The target was an esterase from Pseudomonadota, or possibly one domain of it, and the binder was a 113-residue nanobody.

Target sequence: MTNTILYIHGLNSSPASTKASQLIAAMTDRGLQNQLRVPALHHHPRQAIAQLEALIAELGRPTLVGSSLGGYYATHLAERHGLKALLINPAVLPHELFDGYLGTQTNHYSGETWELTEDHVAALAELAVEPPADPARYQVWLQTGDETLDYRRAQAYYRHCALRIEAGGDHGFQGFAERLPMLFAFAGIASVS

Starting nanobody: DVQLQASGGGSVQAGGSLRLSCVASQNNIYNIVMGWYRQVPGSQRERVALIYRTKPVYAGSVEGRFTISRDNAKNSIYLQMNNLKPEDSAVYYCRALYGGFYWGQGTQVTVSS

Folding the sequences together gives this model.
Amino acid sequence: MTNTILYIHGLNSSPASTKASQLIAAMTDRGLQNQLRVPALHHHPRQAIAQLEALIAELGRPTLVGSSLGGYYATHLAERHGLKALLINPAVLPHELFDGYLGTQTNHYSGETWELTEDHVAALAELAVEPPADPARYQVWLQTGDETLDYRRAQAYYRHCALRIEAGGDHGFQGFAERLPMLFAFAGIASVS
Amino acid sequence: DVQLQASGGGSVQAGGSLRLSCVASQNNIYNIVMGWYRQVPGSQRERVALIYRTKPVYAGSVEGRFTISRDNAKNSIYLQMNNLKPEDSAVYYCRALYGGFYWGQGTQVTVSS
Repeated sequence: MTNTILYIHGLNSSPASTKASQLIAAMTDRGLQNQLRVPALHHHPRQAIAQLEALIAELGRPTLVGSSLGGYYATHLAERHGLKALLINPAVLPHELFDGYLGTQTNHYSGETWELTEDHVAALAELAVEPPADPARYQVWLQTGDETLDYRRAQAYYRHCALRIEAGGDHGFQGFAERLPMLFAFAGIASVS
Repeated sequence: DVQLQASGGGSVQAGGSLRLSCVASQNNIYNIVMGWYRQVPGSQRERVALIYRTKPVYAGSVEGRFTISRDNAKNSIYLQMNNLKPEDSAVYYCRALYGGFYWGQGTQVTVSS
């Protein structure tokens, strides 16, 4: 059985993001690129979840790694499928935050524009789950300097999970590449040392 | 902290109608995601309907028969349930997603064949 990682990027992001690129490079350098999937997600939550469900079905039991909104998606999928999830500055109840973002959006990497609507917010709300039923499935990485999301919301929501809270940093999670050994250990990816 | 008071349950014959109400303690519910879930004994709660601002979302099993609505002046949401079937029998719960997860007390709906 080969352990795999499914990386789930955040809003207006892509597989070309800094964290995704660092993960891809690390897996490629180890010859393990076939154990990693980094899909480019549709902006609409129902389509994004459908993409992720199809990949989970293909991979069997991947470890989920979700950043920001991708952390919200990862939590939903981990609860639904009984999967392990590593969450990086995850969003909690993102429908509350996105109310202020309704209207025209631009993907930071493709430059494509799209419309964030009330339907997007309702679709996000459909995915809401109670705090994790099995906290042992999760690692949650937070940086207190996160300028986009109040880390204390995730701290409270995931309070029974393994929390790694670092003073400072930002929403992008400074020093992500240096934490990859811990990510690989969590995902059961073969040691390279 | 949001408190939710659900009411309107009861017994009806198949094909009948009921209207559920839920009053929230929080003012200005327009931007709060609220909705209805239901549960039969031995099963998990299942989503029936949600509403955010003007956008409702329905479970497939109730679409076309149930209508969720809101009255912001009364801080209330409603579920109009038409053409009721025996499989709609359940305890119905009001829910709010605002700063956290909040449930109202259940109200029993019983549909006899």

The site combined an acidic helical surface (target Glu96, Asp99, Glu118, Asp119 and Glu126, interspersed with His95, Val121, Ala122 and Ala125) with loop residues including Leu93, Ala128, Val129 and Glu130. Residues are numbered sequentially along each chain, without an antibody scheme, and every change refers to the binder. All structures and outcomes were computed, and no affinity was measured.

## Variant 1

The effect of p.Arg53Gly + p.Tyr98Trp was a large fall in predicted affinity from the starting design, with no reliable pose. In CDR2, Arg53 had rested against target Glu118, whereas Tyr98 in CDR3 only grazed target Glu96. Removing a cation from an acidic surface was the likelier cause, although the bulkier tryptophan could not be excluded.

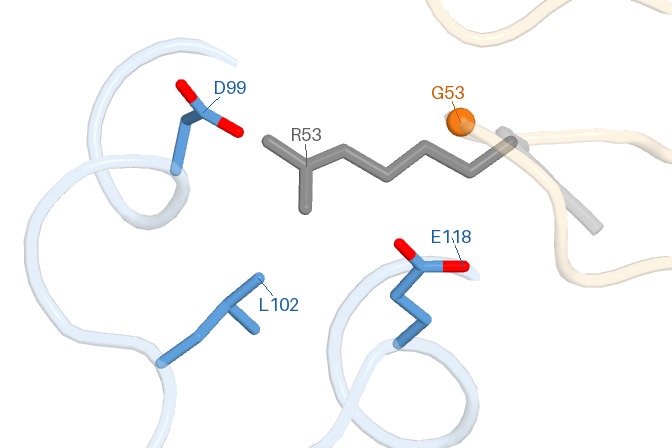
The p.Arg53Gly change near target Asp99, Leu102 and Glu118, with old side chains gray, new ones orange and target residues blue. In every panel, a dashed line is a polar contact in that particular model; the discussion ignores those that don't recur across predictions.

## Variant 2

Against the running best, the p.Tyr98Lys + p.Gly99His variant won on predicted affinity. His99 kept the backbone hydrogen bond to target Glu96 and added another, while Lys98, though complementary in charge, still hardly touched it. Binder Leu97 gained packing on target Leu93 and Ala128, but the binder's Arg95 lost its salt bridge to target Glu130, and its Phe101 left target Tyr157. Both changes were carried forward, their contributions unresolved.

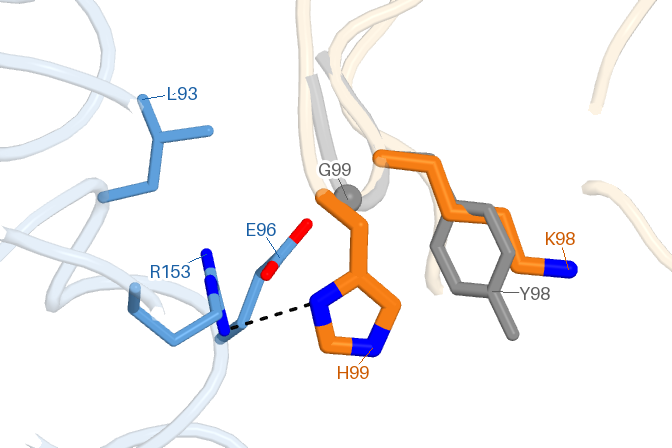
The p.Tyr98Lys + p.Gly99His changes near target Leu93, Glu96 and Arg153.

## Variant 3

Predicted affinity following p.Leu50Val + p.Phe101Leu turned out much lower, and the complex could not be modelled with confidence. Leu50 in CDR2 had packed against target Ala125 and Glu126, and Phe101 in CDR3 against target Leu93, Ala128, Val129 and Glu130. Both replacements were hydrophobic but smaller, suggesting that reach mattered at one or both positions.

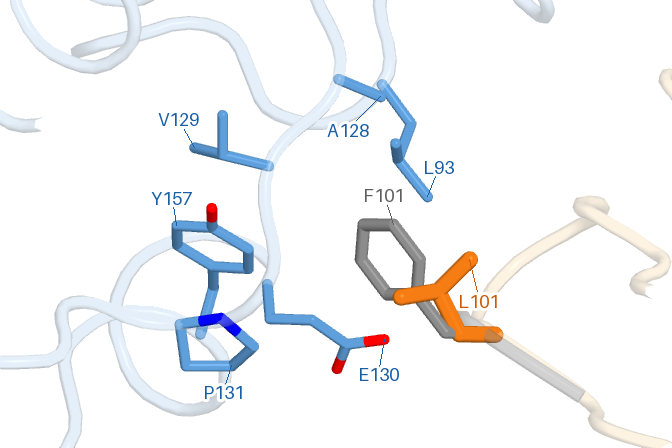
The p.Phe101Leu change, overlaid on the earlier pose, near target Leu93, Ala128, Val129 and Glu130.

## Variant 4

With p.Leu97Tyr + p.Phe101Val installed, the nanobody was predicted to be a far inferior binder, lacking a dependable pose. Leu97 had lain among target Leu93, His95, Ala125 and Ala128. Tyrosine may have crowded that space, while valine probably covered less of the target loop than Phe101 had.

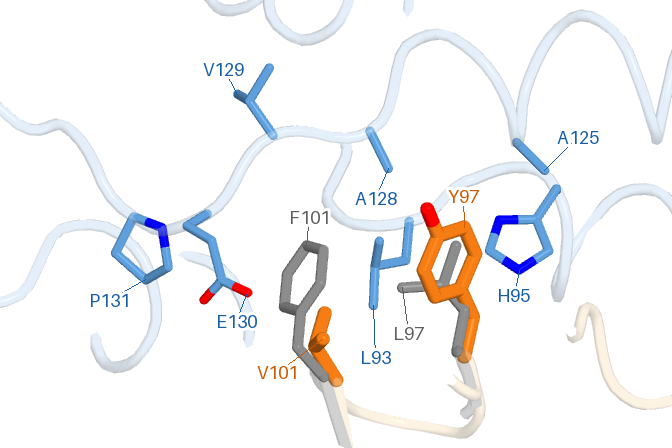
The p.Leu97Tyr + p.Phe101Val changes, overlaid on the earlier pose, near target Leu93, His95, Ala128 and Val129.

## Variant 5

The changes p.Arg53Lys + p.Thr54Ser + p.Lys55Val raised predicted affinity. Lys53 preserved the salt bridges that arginine made to target Asp99 and Glu118 in the running best, while Ser54 gave up a hydrogen bond to Glu118. Val55 exchanged a salt bridge with target Asp119 for packing on Glu118 and Ala122. That nonpolar contact may have outweighed the losses, which included binder Leu97's packing on target Leu93, Ala125 and Ala128. All three changes were kept.

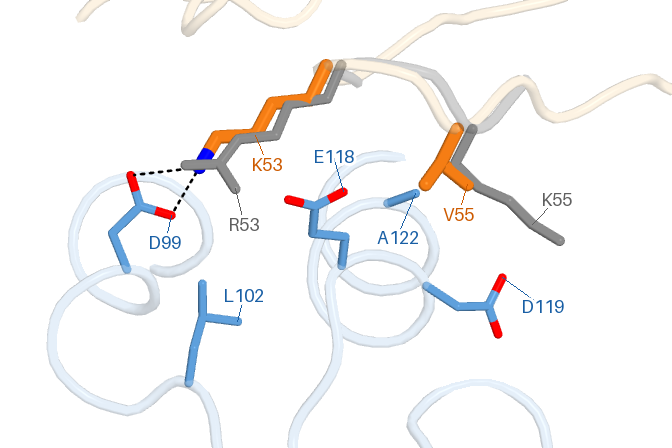
The p.Arg53Lys + p.Lys55Val changes near target Asp99, Glu118, Asp119 and Ala122.

## Variant 6

The p.Lys53Arg + p.Lys98Tyr variant roughly tied with the running best on predicted affinity. Arg53 bridged target Asp99 and Glu118 as lysine had, and residue 98 remained at the margin of target Glu96, although binder Leu50 lost contact with target Ala125. Either cation therefore appeared to serve at position 53. Neither change was adopted.

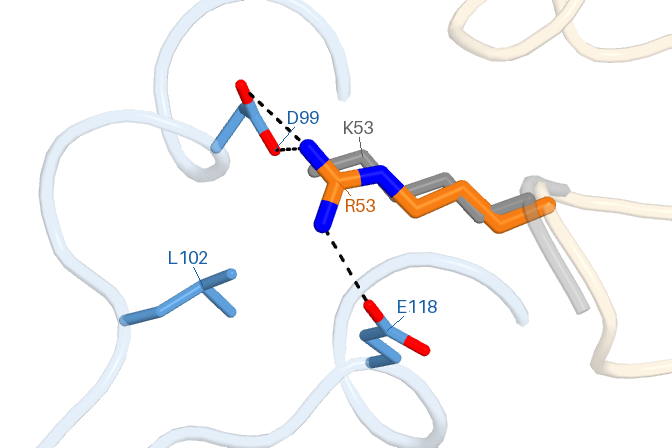
The p.Lys53Arg change near target Asp99, Leu102 and Glu118.

## Variant 7

Modelled affinity after p.Lys53Arg + p.Leu97Phe + p.His99Asn was far lower, and no convincing pose emerged. Since Arg53 had already been accommodated, suspicion fell on CDR3. Phenylalanine may have been too bulky where Leu97 met target His95, or asparagine may have disturbed the hydrogen bonding to target Glu96.

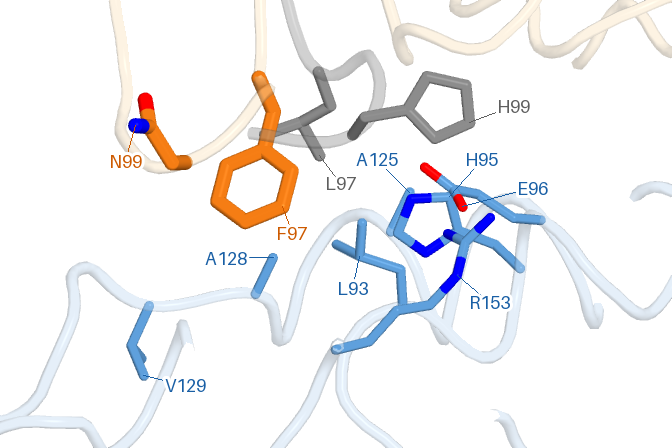
The p.Leu97Phe + p.His99Asn changes near target Leu93, His95 and Glu96.

## Variant 8

Carrying p.Leu50Gln + p.Tyr52Phe + p.Phe101Tyr, the binder was expected to be much weaker, and its placement was uncertain. Phe52 lacked the hydroxyl with which Tyr52 could hydrogen-bond to target Asp99. Glutamine introduced polarity beside target Ala125, and Tyr101 brought a hydroxyl to the largely nonpolar loop patch. Any of these could have contributed.

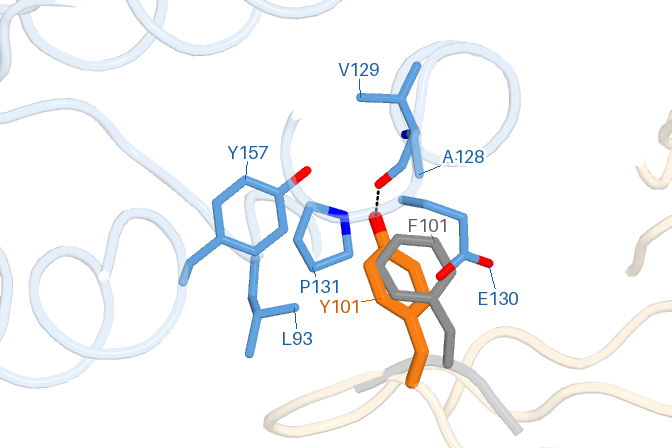
The p.Phe101Tyr change near target Leu93, Ala128, Val129, Glu130 and Pro131.

## Variant 9

Introducing p.Tyr52Ile + p.Lys53Arg sharply lowered predicted affinity and left no trustworthy pose. With arginine tolerated at position 53, isoleucine was the probable cause. Its branched side chain could not reproduce Tyr52's bond to target Asp99 and may have fitted poorly against target Glu118, Val121 and Ala122.

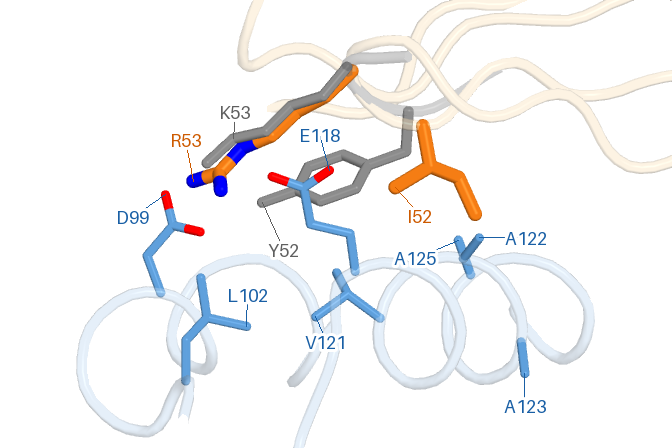
The p.Tyr52Ile + p.Lys53Arg changes, overlaid on the earlier pose, near target Asp99, Glu118, Val121 and Ala122.

## Variant 10

Against the running best, p.Leu50Ser + p.Val57Leu lost heavily on predicted affinity, with the binding mode unresolved. Both original residues had packed on target Glu126, and Leu50 also on Ala125. Serine presumably left a gap that a longer neighbour at position 57 could not fill.

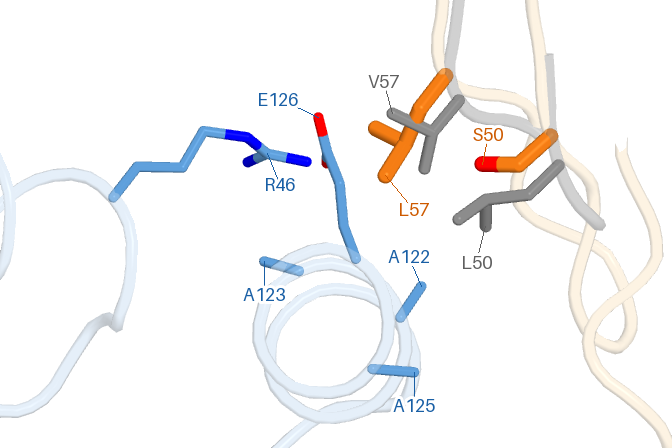
The p.Leu50Ser + p.Val57Leu changes near target Ala122, Ala125 and Glu126.

## Variant 11

Computed affinity following p.Tyr52Glu + p.Lys53Arg + p.Phe101His was much lower, without a credible pose. Glu52 would have placed a negative charge near target Asp99 and Glu118, inviting repulsion. Histidine also offered a smaller, more polar ring to the target loop that Phe101 had covered.

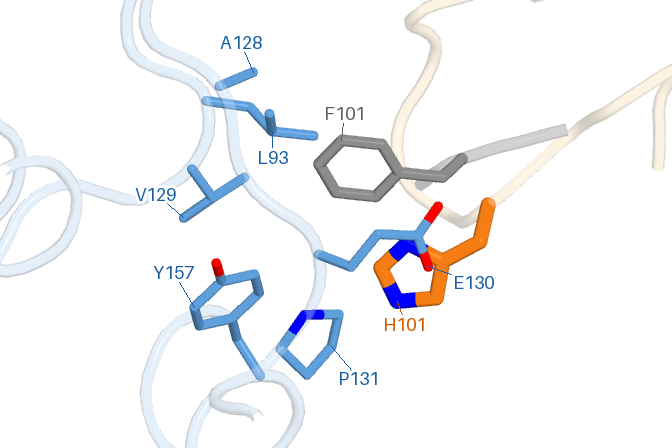
The p.Phe101His change, overlaid on the earlier pose, near target Leu93, Ala128, Val129 and Glu130.

## Variant 12

With p.Tyr52Arg + p.Lys53Ile in place, the binder was predicted to be markedly inferior and could not be positioned reliably. Isoleucine could not form Lys53's salt bridges to target Asp99 and Glu118. Moving the positive charge to position 52 apparently did not compensate, perhaps because it displaced the ring packed on target Val121 and Ala122.

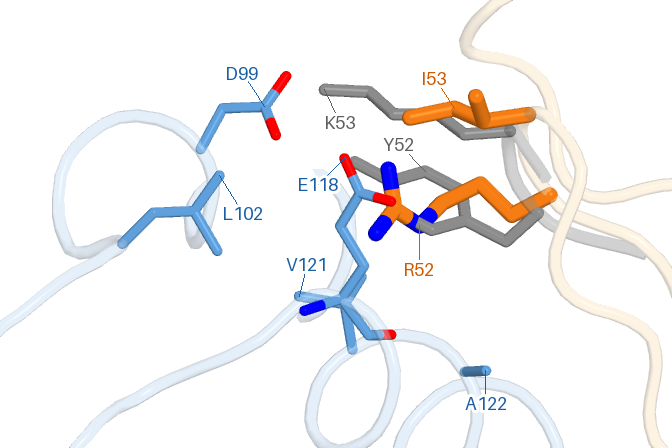
The p.Tyr52Arg + p.Lys53Ile changes, overlaid on the earlier pose, near target Asp99, Glu118, Val121 and Ala122.

## Variant 13

The pair p.Ser54Gln + p.Leu97Trp greatly reduced predicted affinity, leaving the pose in doubt. Ser54 had only brushed target Glu118, whereas Leu97 packed on target His95. A third aromatic residue faring badly at position 97 suggested limited room there, although each had been accompanied by other changes.

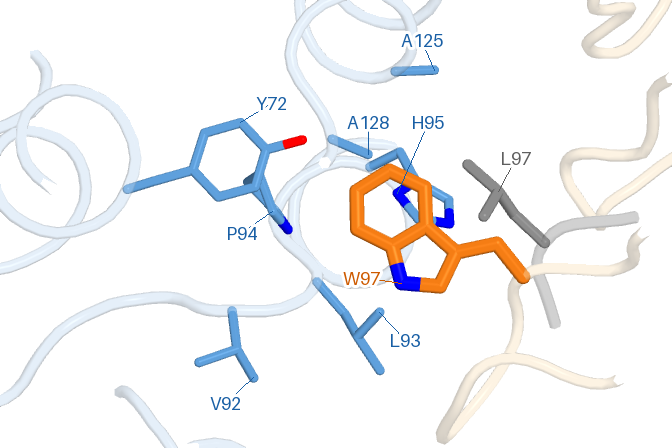
The p.Leu97Trp change near target Leu93, His95, Ala125 and Ala128.

## Variant 14

The p.Val57Ile + p.Lys98His + p.Phe101Gly variant fell far behind the running best on predicted affinity and yielded no secure pose. The first change was conservative, beside target Glu126, and the second was peripheral. Glycine, however, removed the entire side chain lying across target Leu93 and Ala128 to Pro131, the most plausible explanation.

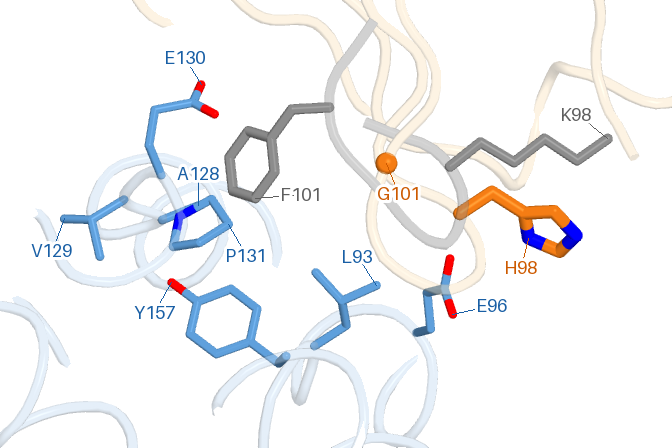
The p.Lys98His + p.Phe101Gly changes near target Leu93, Glu96, Val129 and Glu130.

## Variant 15

Predicted affinity following p.Lys53Arg + p.His99Gly turned out higher. Arg53 retained both salt bridges to target Asp99 and Glu118, and Gly99 kept the backbone hydrogen bond to target Glu96 while losing histidine's additional one. The contacts did not explain the gain, but they suggested that the histidine had been dispensable. Both reversions were carried forward.

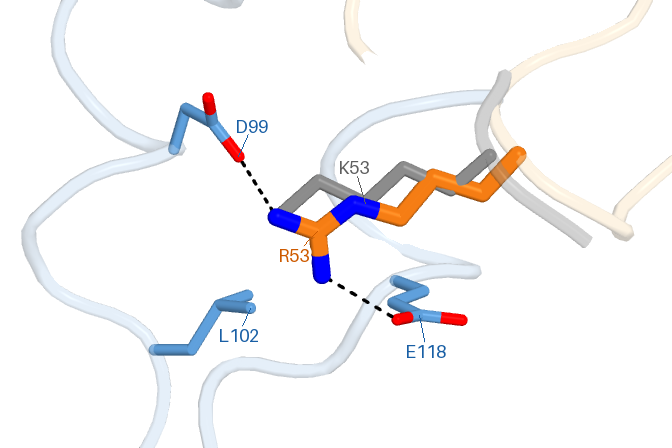
The p.Lys53Arg change near target Asp99, Leu102 and Glu118.

## Variant 16

With p.Leu50Tyr + p.Leu97Arg installed, the nanobody was expected to bind far less well, and no reliable complex was obtained. The leucines had packed on target Glu126 and His95, respectively. Both replacements were larger and more polar, and the site's overall acidity apparently did not offset a poorer fit.

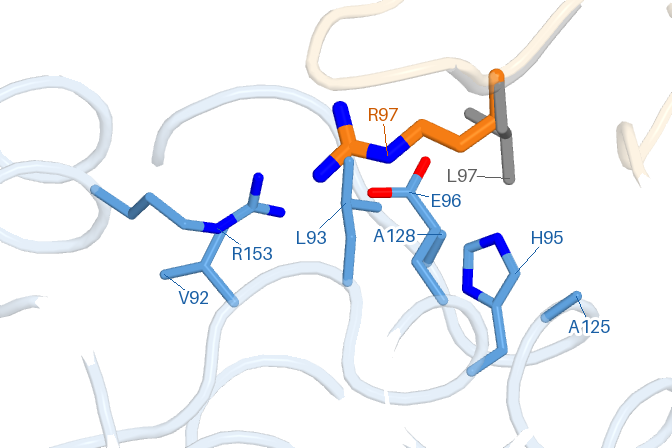
The p.Leu97Arg change, overlaid on the earlier pose, near target Leu93, His95 and Glu96.

## Variant 17

The combination p.Val55Arg + p.Val57Tyr + p.Phe101Lys lowered predicted affinity steeply, with no well-defined pose. Both valines had packed on target Ala122, which may have left little room for tyrosine, and lysine put a charge on the loop patch. Arg55 was harder to blame, since lysine had earlier been accommodated there.

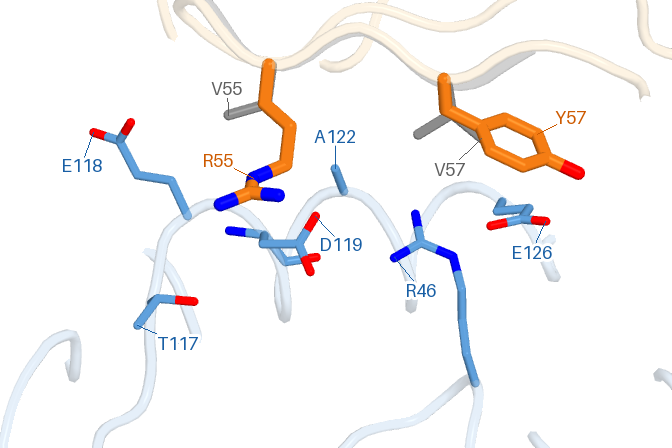
The p.Val55Arg + p.Val57Tyr changes, overlaid on the earlier pose, near target Glu118, Asp119, Ala122 and Glu126.

## Variant 18

Against the running best, p.Tyr30Phe + p.Tyr52Ser lost on predicted affinity, though less severely than the other losing variants. In CDR1, residue 30 gave up only a glancing contact with target Glu118. Ser52 still touched target Ala122 but lost the hydrogen bond to Asp99 and the packing on Glu118 and Val121, which probably explained the decline. Binder Arg53 also ceased to pack on target Glu118.

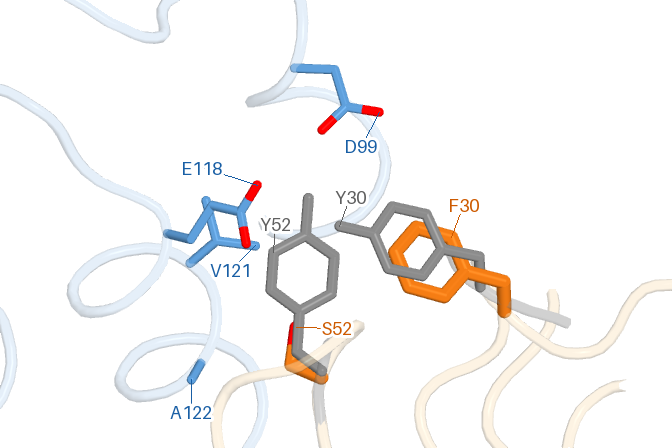
The p.Tyr30Phe + p.Tyr52Ser changes near target Asp99, Glu118, Val121 and Ala122.

## The resulting design

Variant 15 was the best overall, with a confidently modelled interface and far higher predicted affinity than the starting design. Its net changes were p.Thr54Ser + p.Lys55Val + p.Tyr98Lys, none of which had been tested alone.

Final sequence: DVQLQASGGGSVQAGGSLRLSCVASQNNIYNIVMGWYRQVPGSQRERVALIYRSVPVYAGSVEGRFTISRDNAKNSIYLQMNNLKPEDSAVYYCRALKGGFYWGQGTQVTVSS

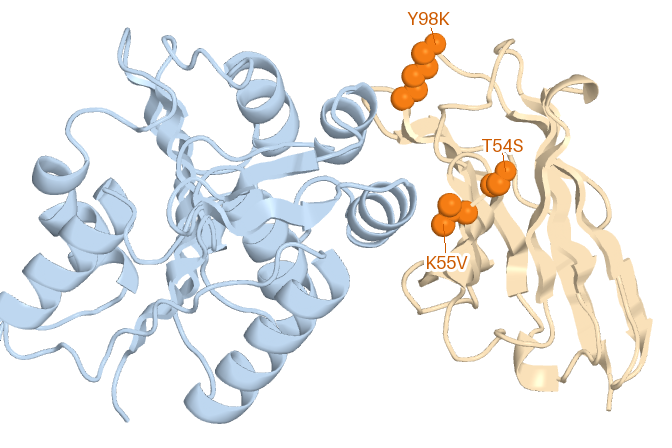
The final complex, with the target pale blue, the binder pale orange and side chains differing from the start as orange spheres.

The predictions favored a binder that paired well-placed charge with closely fitted packing. In CDR2, this meant arginine or lysine at position 53, facing target Asp99 and Glu118, and Tyr52, bonding to Asp99 while covering Val121 and Ala122. Compact aliphatic residues, Leu50, Val55 and Val57, suited the target helix from Glu118 to Glu126. In CDR3, the favored arrangement had Leu97 on target His95, the backbone of residue 99 bonded to target Glu96, and Phe101 across the target loop. Binder Val33 added packing on target His95 and Ala125, while framework Arg47 and Trp103 engaged target Glu126 and Glu130, although these three were never varied. Positions 54 and 98 appeared more permissive.

Because changes always came in groups, the cautions remained inferences. The predictions disfavored removing the cation at position 53, enlarging Leu97, and replacing Leu50, Tyr52 or Phe101, even with chemically similar residues.